The target was small ribosomal subunit protein uS9.

Target sequence: MAENQNYGTGRRKSSSARVFIKPGSGKIVINQRELDVYFGRETSRMIVRQPLELVELTDKLDLYVTVKGGGISGQAGAIRHGITRALIEYDETLRPALRAAGFVTRDARRVERKKIGLHKARRRPQYSKR

Starting antibody Fv, numbered sequentially along each chain: VH: QVQLQESGPGLVKPSETLSLTCTVSGFSVSNADLHWVRQAPGKGLEWLGVINPLEIVLYNTPFTSRLTISVDTSKNQFSLKLSSVTAADTAVYYCARIDPWYISHWGQGTLVTVSS VL: EIVLTQSPDFQSVTPKEKVTITCRASQSVYDNLHWYQQKPDQSPKLLIKHATTLDSGIPSRFSGSGSGTDFTLTINSLEAEDAATYYCQQFTRFPMTFGQGTKLEIK

Modelled complex:
């Protein structure tokens, strides 16, 4: 496990996630709750697990996740993105497989990197309009 | 009421280890991301690192070889050790709680002077 | 690493005047830009979270604006007690970084 590089952030729509990784037994904690408690929908739990299953590390890493904003699908997507970025910092050799599956790119050419203020995926409907 | 309080020696000799403890109240160290930040006299704020509820640590890059952050759940404390200190490590050291993007609570700060 | 550049570094200000401090990020931090006030010999104090939201107990003369890379802290009618150093902060990307600070003094 690389020191200080077991960290990733992710975004999807108006959701953002912070992910810490360490060697472990497959525990995934989200906002102080187990994955199965936090997400009642199986599809959301599947989305979260996808990067770990792809690289065959599901039972080898423990994850601590903080997520905010958006709805359930946005949060699951943000967490997947954050896990993917944290995995690449953990082991750069994982990047090709994760990129091929579409988990790395929020869109490298994405408008979000520009300072134009039209970022639908990262805008939080309630936060920015409250 | 959330509070954080730094403690430790105010004077440390060069090449030795700086050791500080943060005692927290109003929450458990096992329920929050806990940070150390320092400020050299007359200078700005410098982030040192974080420890989370699973005891996963991140250290700012310049400190990866010298810094240890740890937690003692039974005493509701977390600590900092910075080895091989020099005069450049003279600073006010703050412990802090993040929520989870911004620092919601700061300790009072403690000045540590590195001098012969 | 995301560099936060504040402007100005120092400003001598007159009570009741409007004061504007800017913070520019080298990469987008979305709305995750936060402001702190530090008075002499005190710990920093959270003023504004997520660019625009005042923390509990902060006077309404303070306001924040911006998103992405360009952010502004405004004090609409300066009080003498607002003499302090102001910092912006992000942790969207490792490592956590702060702006270099803006010191406000009363004329």

All structures described here were computer models, and the effects on binding were predicted from them rather than measured.

## Light-chain Ala51→Leu

The light-chain Ala51→Leu replacement was predicted to be neutral with respect to affinity. Neither the starting antibody nor this CDR-L2 mutant could be placed reliably on the target, so there were no contacts by which to judge the larger side chain. The starting design remained the parent sequence.

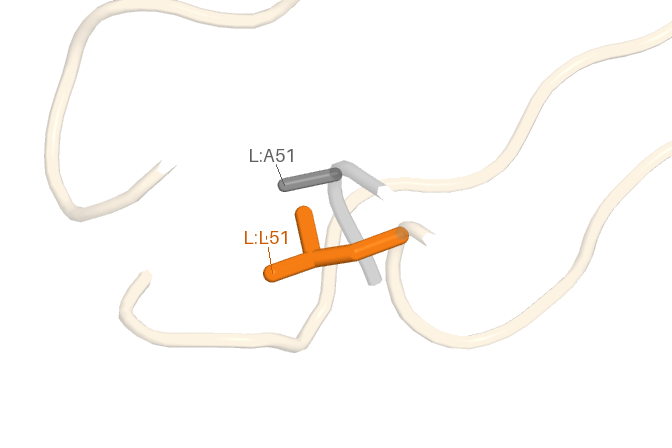
Light-chain Ala51→Leu is shown with the old side chain in gray and the new one in orange; target residues, blue in the close-ups, are here too distant to be drawn. In every panel, a dashed line is a polar contact in that particular model; the text counts only contacts that most of the models share.

## Heavy-chain Val57→Thr

Heavy-chain Val57→Thr was evaluated for its effect on binding, and the prediction was favorable. The complex now took a defined arrangement, in which Thr57 of CDR-H2 just grazed target Glu3. Threonine keeps the branched shape of valine but trades a methyl for a hydroxyl, which may suit polar surroundings, although so faint a contact hardly explained the gain. The mutant became the parent sequence.

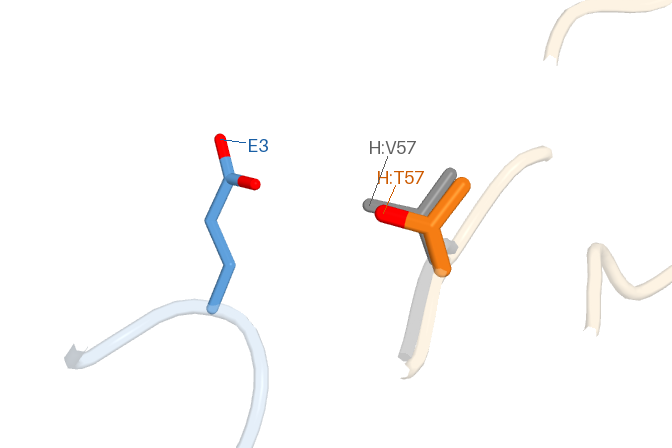
Heavy-chain Val57→Thr is shown with target Glu3.

## Heavy-chain Tyr59→His

The antibody with heavy-chain Tyr59→His was expected to bind less avidly than the parent sequence. Tyr59, in CDR-H2, had made only marginal contact with target Glu3, and the mutant had no dependable binding geometry. The contacts left the loss unexplained, and tyrosine was retained.

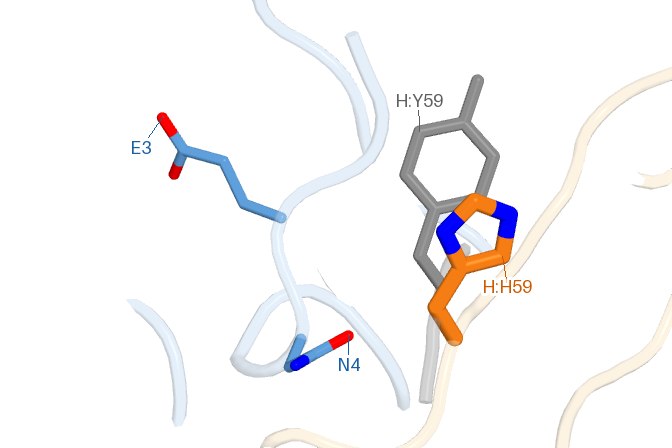
Heavy-chain Tyr59→His is shown with target Glu3 and Asn4.

## Heavy-chain Asp33→Lys and Ile98→Gly

The affinity of the mutant carrying heavy-chain Asp33→Lys and Ile98→Gly was estimated to be far lower than that of the parent sequence. Asp33 of CDR-H1 had formed a salt bridge with target Arg18, and had both packed against and hydrogen-bonded to target Tyr64. Ile98 of CDR-H3 had only brushed the same arginine.

The mutant could not be positioned with confidence. Lysine probably turned an attraction to the arginine into a repulsion, and glycine may have loosened CDR-H3, but the two effects could not be separated. Neither replacement was kept.

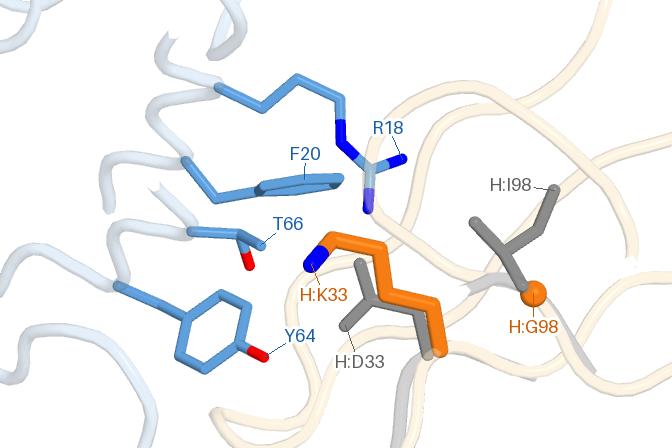
Heavy-chain Asp33→Lys and Ile98→Gly are laid onto the parent's pose, with target Arg18, Phe20, Tyr64 and Thr66.

## Light-chain Asn32→Tyr

The light-chain Asn32→Tyr replacement reduced the predicted affinity. Asn32 of CDR-L1 had lightly touched target Arg11 and Ser16, whereas the mutant gave no reliable complex. The site may have lacked room for an aromatic ring, although these slight contacts did not establish that. Asparagine stayed.

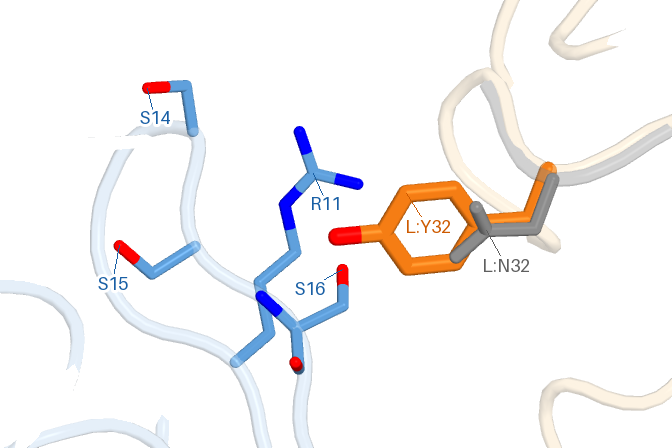
Light-chain Asn32→Tyr is laid onto the parent's pose, with target Arg11, Ser14, Ser15 and Ser16.

## Heavy-chain Ile56→Val and Leu58→His

Heavy-chain Ile56→Val and Leu58→His were evaluated together, and the computed effect on binding was strongly unfavorable. In the parent sequence these CDR-H2 residues had shared target Phe20, with Ile56 also resting against target Lys22 and Leu58 against target Tyr7. No trustworthy placement emerged for the mutant. Shortening one side chain and making the other more polar probably weakened the hydrophobic cover over the target's strands, though the share of each was unknown. The pair was discarded.

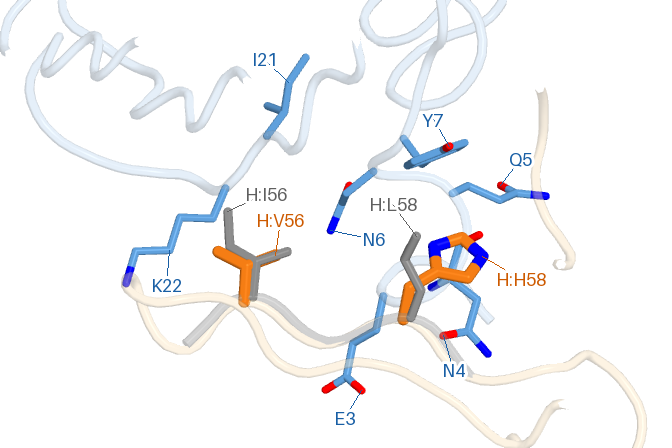
Heavy-chain Ile56→Val and Leu58→His are laid onto the parent's pose, with target residues including Asn4, Tyr7, Ile21 and Lys22.

## Light-chain Thr92→Asp

The antibody with light-chain Thr92→Asp was predicted to bind far more avidly than the parent sequence. Thr92 of CDR-L3 had made a backbone hydrogen bond to target Thr9, whereas Asp92 formed a salt bridge with target Arg11. Light-chain Asp31 switched its own salt bridge from that arginine to target Lys68, and light-chain Tyr30 lost its packing against target Arg106.

The two basic strand residues thus each had an acidic partner, which plausibly accounted for the large gain. The replacement was carried forward.

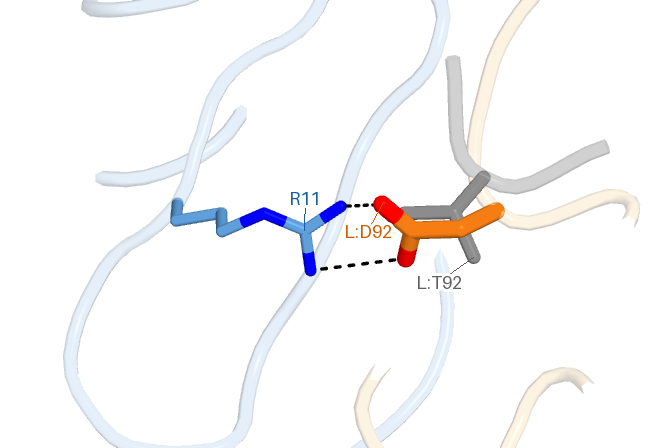
Light-chain Thr92→Asp is shown with target Arg11, the old binder being laid onto the new pose.

## Heavy-chain Asn52→His

The affinity of the heavy-chain Asn52→His mutant was estimated to be far below that of the parent sequence. Asn52 of CDR-H2 had lain against target Tyr64, and histidine reached target Phe20 as well. Heavy-chain Leu58 and Tyr59 gained contacts with target Asn4, but heavy-chain Leu54 left target Tyr64, and light-chain Tyr30 lost a hydrogen bond to target Arg106. These exchanges suggested a shifted fit without explaining so large a penalty. Asparagine was retained.

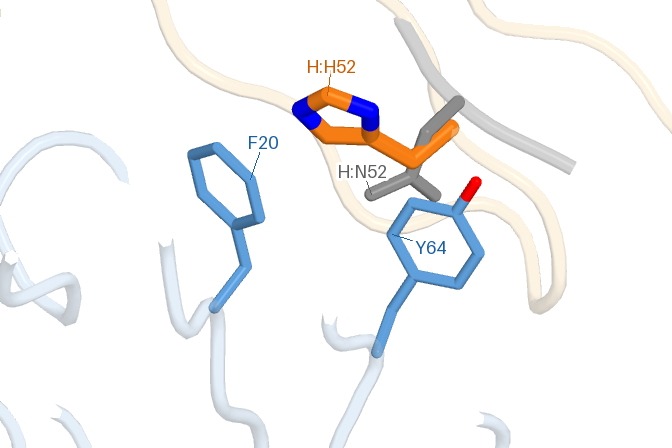
Heavy-chain Asn52→His is shown with target Phe20 and Tyr64.

## Heavy-chain Ile98→Glu and light-chain Phe91→Ser

Together, heavy-chain Ile98→Glu and light-chain Phe91→Ser enhanced the predicted affinity. In CDR-H3, Ile98 had made no consistent contact, but Glu98 formed a salt bridge with target Arg18. In CDR-L3, Ser91 preserved a backbone hydrogen bond to that arginine while giving up the packing supplied by phenylalanine. Heavy-chain Trp101 gained a hydrogen bond to target Thr66, and heavy-chain Pro100 lost its backbone hydrogen bond to target Arg18.

A charged partner and more polar surroundings apparently suited the arginine, although neither replacement was tested alone. Both entered the parent sequence.

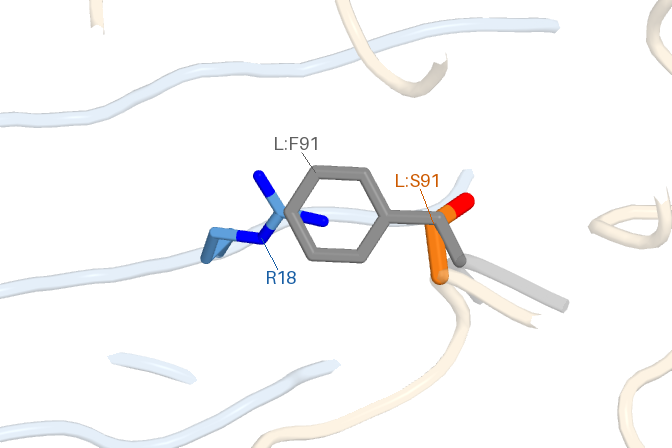
Light-chain Phe91→Ser is shown with target Arg18.

## Light-chain Met96→Leu

Light-chain Met96→Leu was assessed, and its predicted effect on binding was unfavorable. Both side chains at this CDR-L3 position scarcely reached target Arg18, so direct contact offered no explanation. Elsewhere, light-chain Phe94 lost its backbone hydrogen bond to target Tyr7, and heavy-chain Leu54 traded packing against target Lys27 for Lys22 and Leu63. The branched leucine may have altered how the loops were seated. Methionine was kept.

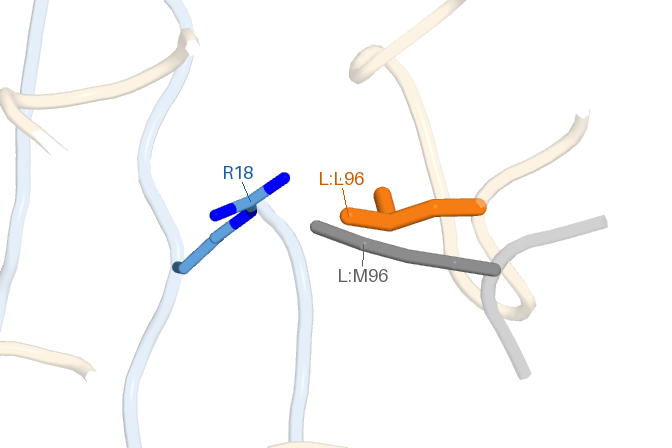
Light-chain Met96→Leu is shown with target Arg18.

## Heavy-chain Ile56→Val

The antibody with heavy-chain Ile56→Val alone was expected to bind less avidly than the parent sequence. Isoleucine had spanned target Phe20, Ile21 and Lys22, but valine, one carbon smaller, held only Phe20. Heavy-chain Leu54 moved from target Lys27 onto those three residues, and light-chain Phe94 lost its backbone hydrogen bond to target Tyr7. The reach of isoleucine along this strand appeared to matter even when a neighbor took over the contacts, and it was retained.

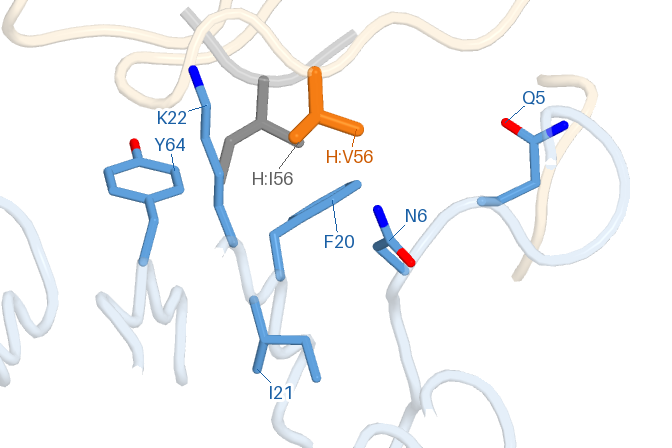
Heavy-chain Ile56→Val is shown with target residues including Phe20, Ile21 and Lys22.

## Light-chain Tyr30→Arg

The affinity of the light-chain Tyr30→Arg mutant was estimated to be close to that of the parent sequence. Tyr30 of CDR-L1 had leaned on target Arg11 and hydrogen-bonded to target Arg106. Arginine kept the packing and formed a hydrogen bond to target Ser16, but brought positive charge near both target arginines.

Heavy-chain Asp33 gained a salt bridge with target Arg18. Heavy-chain Trp101 went from hydrogen bonding to packing at target Thr66, while light-chain His50 did the reverse at target Lys68. Gains and costs presumably balanced, and the replacement was not adopted.

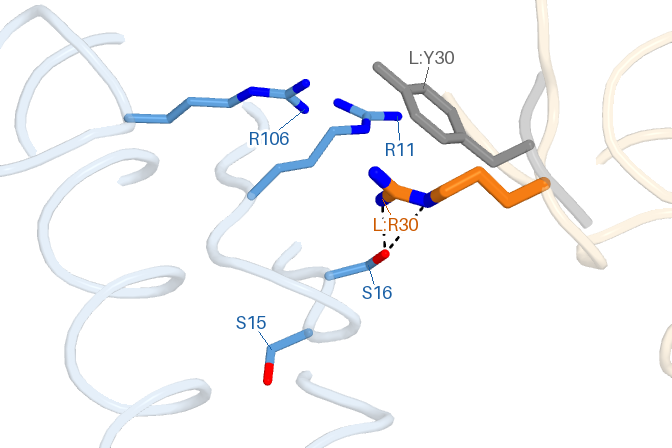
Light-chain Tyr30→Arg is shown with target Arg11, Ser15, Ser16 and Arg106.

## Light-chain Asp92→Val

The light-chain Asp92→Val replacement lowered the computed affinity. The salt bridge with target Arg11 disappeared, leaving valine in glancing contact with target Thr9, and light-chain Arg93 came near the like charge of target Arg85. Aspartate had now outperformed both threonine and valine, which pointed to its negative charge as the useful feature. It remained in the parent sequence.

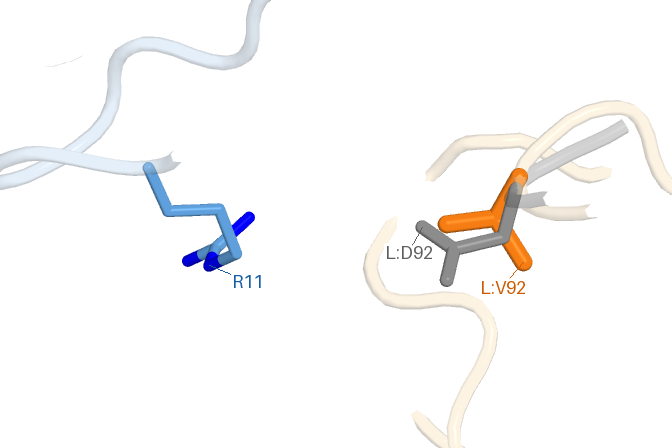
Light-chain Asp92→Val is shown with target Arg11.

## Heavy-chain Tyr59→Gln

Heavy-chain Tyr59→Gln was evaluated for its effect on binding, and the prediction was neutral. By this stage Tyr59 rested against target Ala2 and made a backbone hydrogen bond to target Asn4. Glutamine merely skimmed Ala2, and heavy-chain Trp101 lost its hydrogen bond to target Thr66. These contacts seemed to contribute little, so the earlier result with histidine, in a different parent sequence, did not imply a strict need for tyrosine. The parent sequence was unchanged.

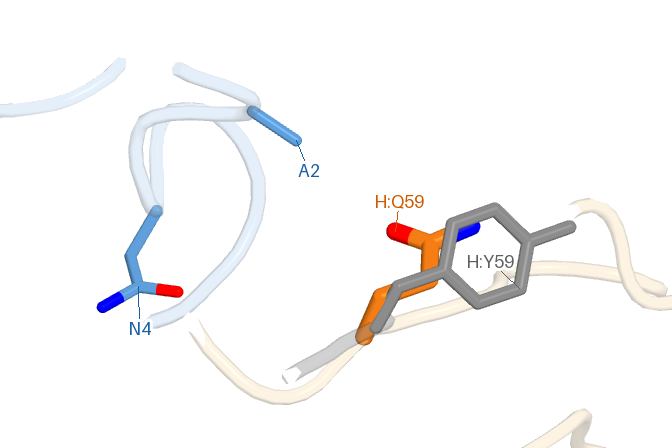
Heavy-chain Tyr59→Gln is shown with target Ala2 and Asn4.

## Heavy-chain Asn52→Tyr and light-chain Arg93→Lys

The antibody with heavy-chain Asn52→Tyr and light-chain Arg93→Lys was predicted to bind about as avidly as the parent sequence. Tyr52 added target Phe20 to the existing contact with Tyr64, while Lys93 of CDR-L3, like the arginine before it, hardly met target Tyr7. Heavy-chain Pro100 gained packing against target Asn31, and heavy-chain Trp101 a hydrogen bond to the backbone of target Thr66. Heavy-chain Asn31 lost its backbone hydrogen bond to target Gln32, and heavy-chain Leu54 withdrew from target Lys27 and Tyr64.

Bulk alone was therefore unlikely to explain the histidine penalty at heavy-chain position 52, although compensation by the lysine could not be excluded. Neither replacement was adopted.

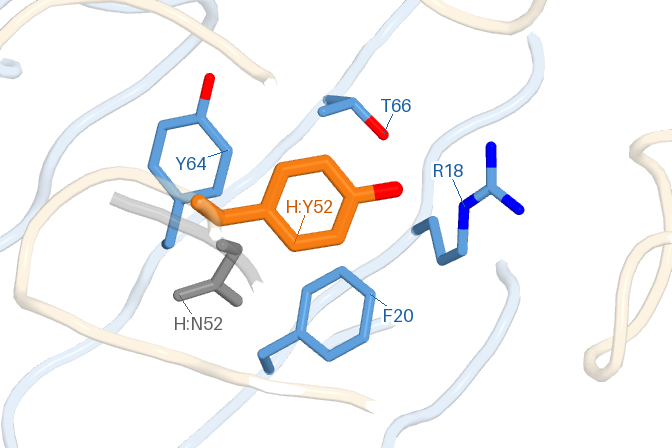
Heavy-chain Asn52→Tyr is shown with target Arg18, Phe20, Tyr64 and Thr66.

## Heavy-chain Ile56→Tyr and Trp101→Asp

The affinity of the mutant with heavy-chain Ile56→Tyr and Trp101→Asp was estimated to be far lower than that of the parent sequence. Tyr56 kept the contacts of isoleucine, added target Gln5 and Tyr64, and hydrogen-bonded to the backbone of target Asp62. Trp101 of CDR-H3 had covered target Ser16, Ala17, Arg18 and Lys68 and hydrogen-bonded to Thr66, whereas aspartate engaged only Lys68, through packing and a salt bridge. Heavy-chain Asp33 also lost its hold on target Tyr64, as did heavy-chain Leu54 on target Lys27.

One ion pair probably could not replace the broad indole surface, but the bulkier Tyr56 may also have disturbed the fit. Both replacements were rejected.

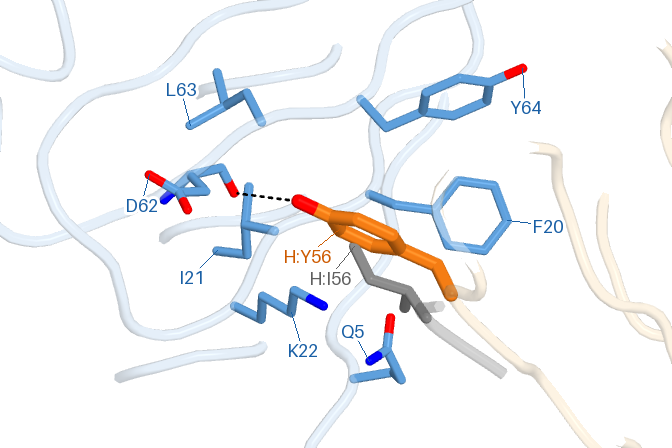
Heavy-chain Ile56→Tyr is shown with target residues including Gln5, Phe20, Ile21, Lys22, Asp62 and Tyr64.

## The final design and what the predictions favored

The best design carried heavy-chain Val57→Thr and Ile98→Glu with light-chain Phe91→Ser and Thr92→Asp. It had a confidently modelled interface and was predicted to bind far better than the starting antibody.

Final sequence: VH: QVQLQESGPGLVKPSETLSLTCTVSGFSVSNADLHWVRQAPGKGLEWLGVINPLEITLYNTPFTSRLTISVDTSKNQFSLKLSSVTAADTAVYYCAREDPWYISHWGQGTLVTVSS VL: EIVLTQSPDFQSVTPKEKVTITCRASQSVYDNLHWYQQKPDQSPKLLIKHATTLDSGIPSRFSGSGSGTDFTLTINSLEAEDAATYYCQQSDRFPMTFGQGTKLEIK

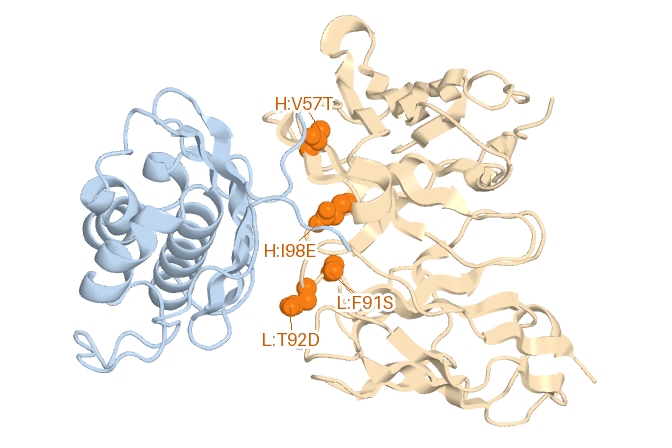
The final complex is shown with the target in pale blue, the antibody in pale orange and the side chains that differ from the start as orange spheres.

The predictions favored acidic partners for the basic residues on the target's strands. The best-supported was light-chain Asp92, opposite target Arg11. Light-chain Asp31 met target Lys68, and heavy-chain Glu98, favored jointly with the small light-chain Ser91, met target Arg18.

Alongside these charges, the favored interface placed hydrophobic side chains over target Tyr7 and Phe20: heavy-chain Ile56 and Leu58, and light-chain Phe94. Heavy-chain Trp101 supplied a broad aromatic surface, and heavy-chain Asp33 and Asn52 held target Tyr64. Threonine was preferred to valine at heavy-chain position 57, for unclear reasons.

The predictions argued against removing the charge of light-chain Asp92, shortening heavy-chain Ile56, placing histidine at heavy-chain position 52 or 59, and introducing light-chain Tyr32 or Leu96. Heavy-chain Lys33, Gly98, His58, Tyr56 and Asp101 were disfavored too, but were tested only in double mutants. Added contacts did not by themselves improve predicted binding, and the most readily explained gains came with complementary charge.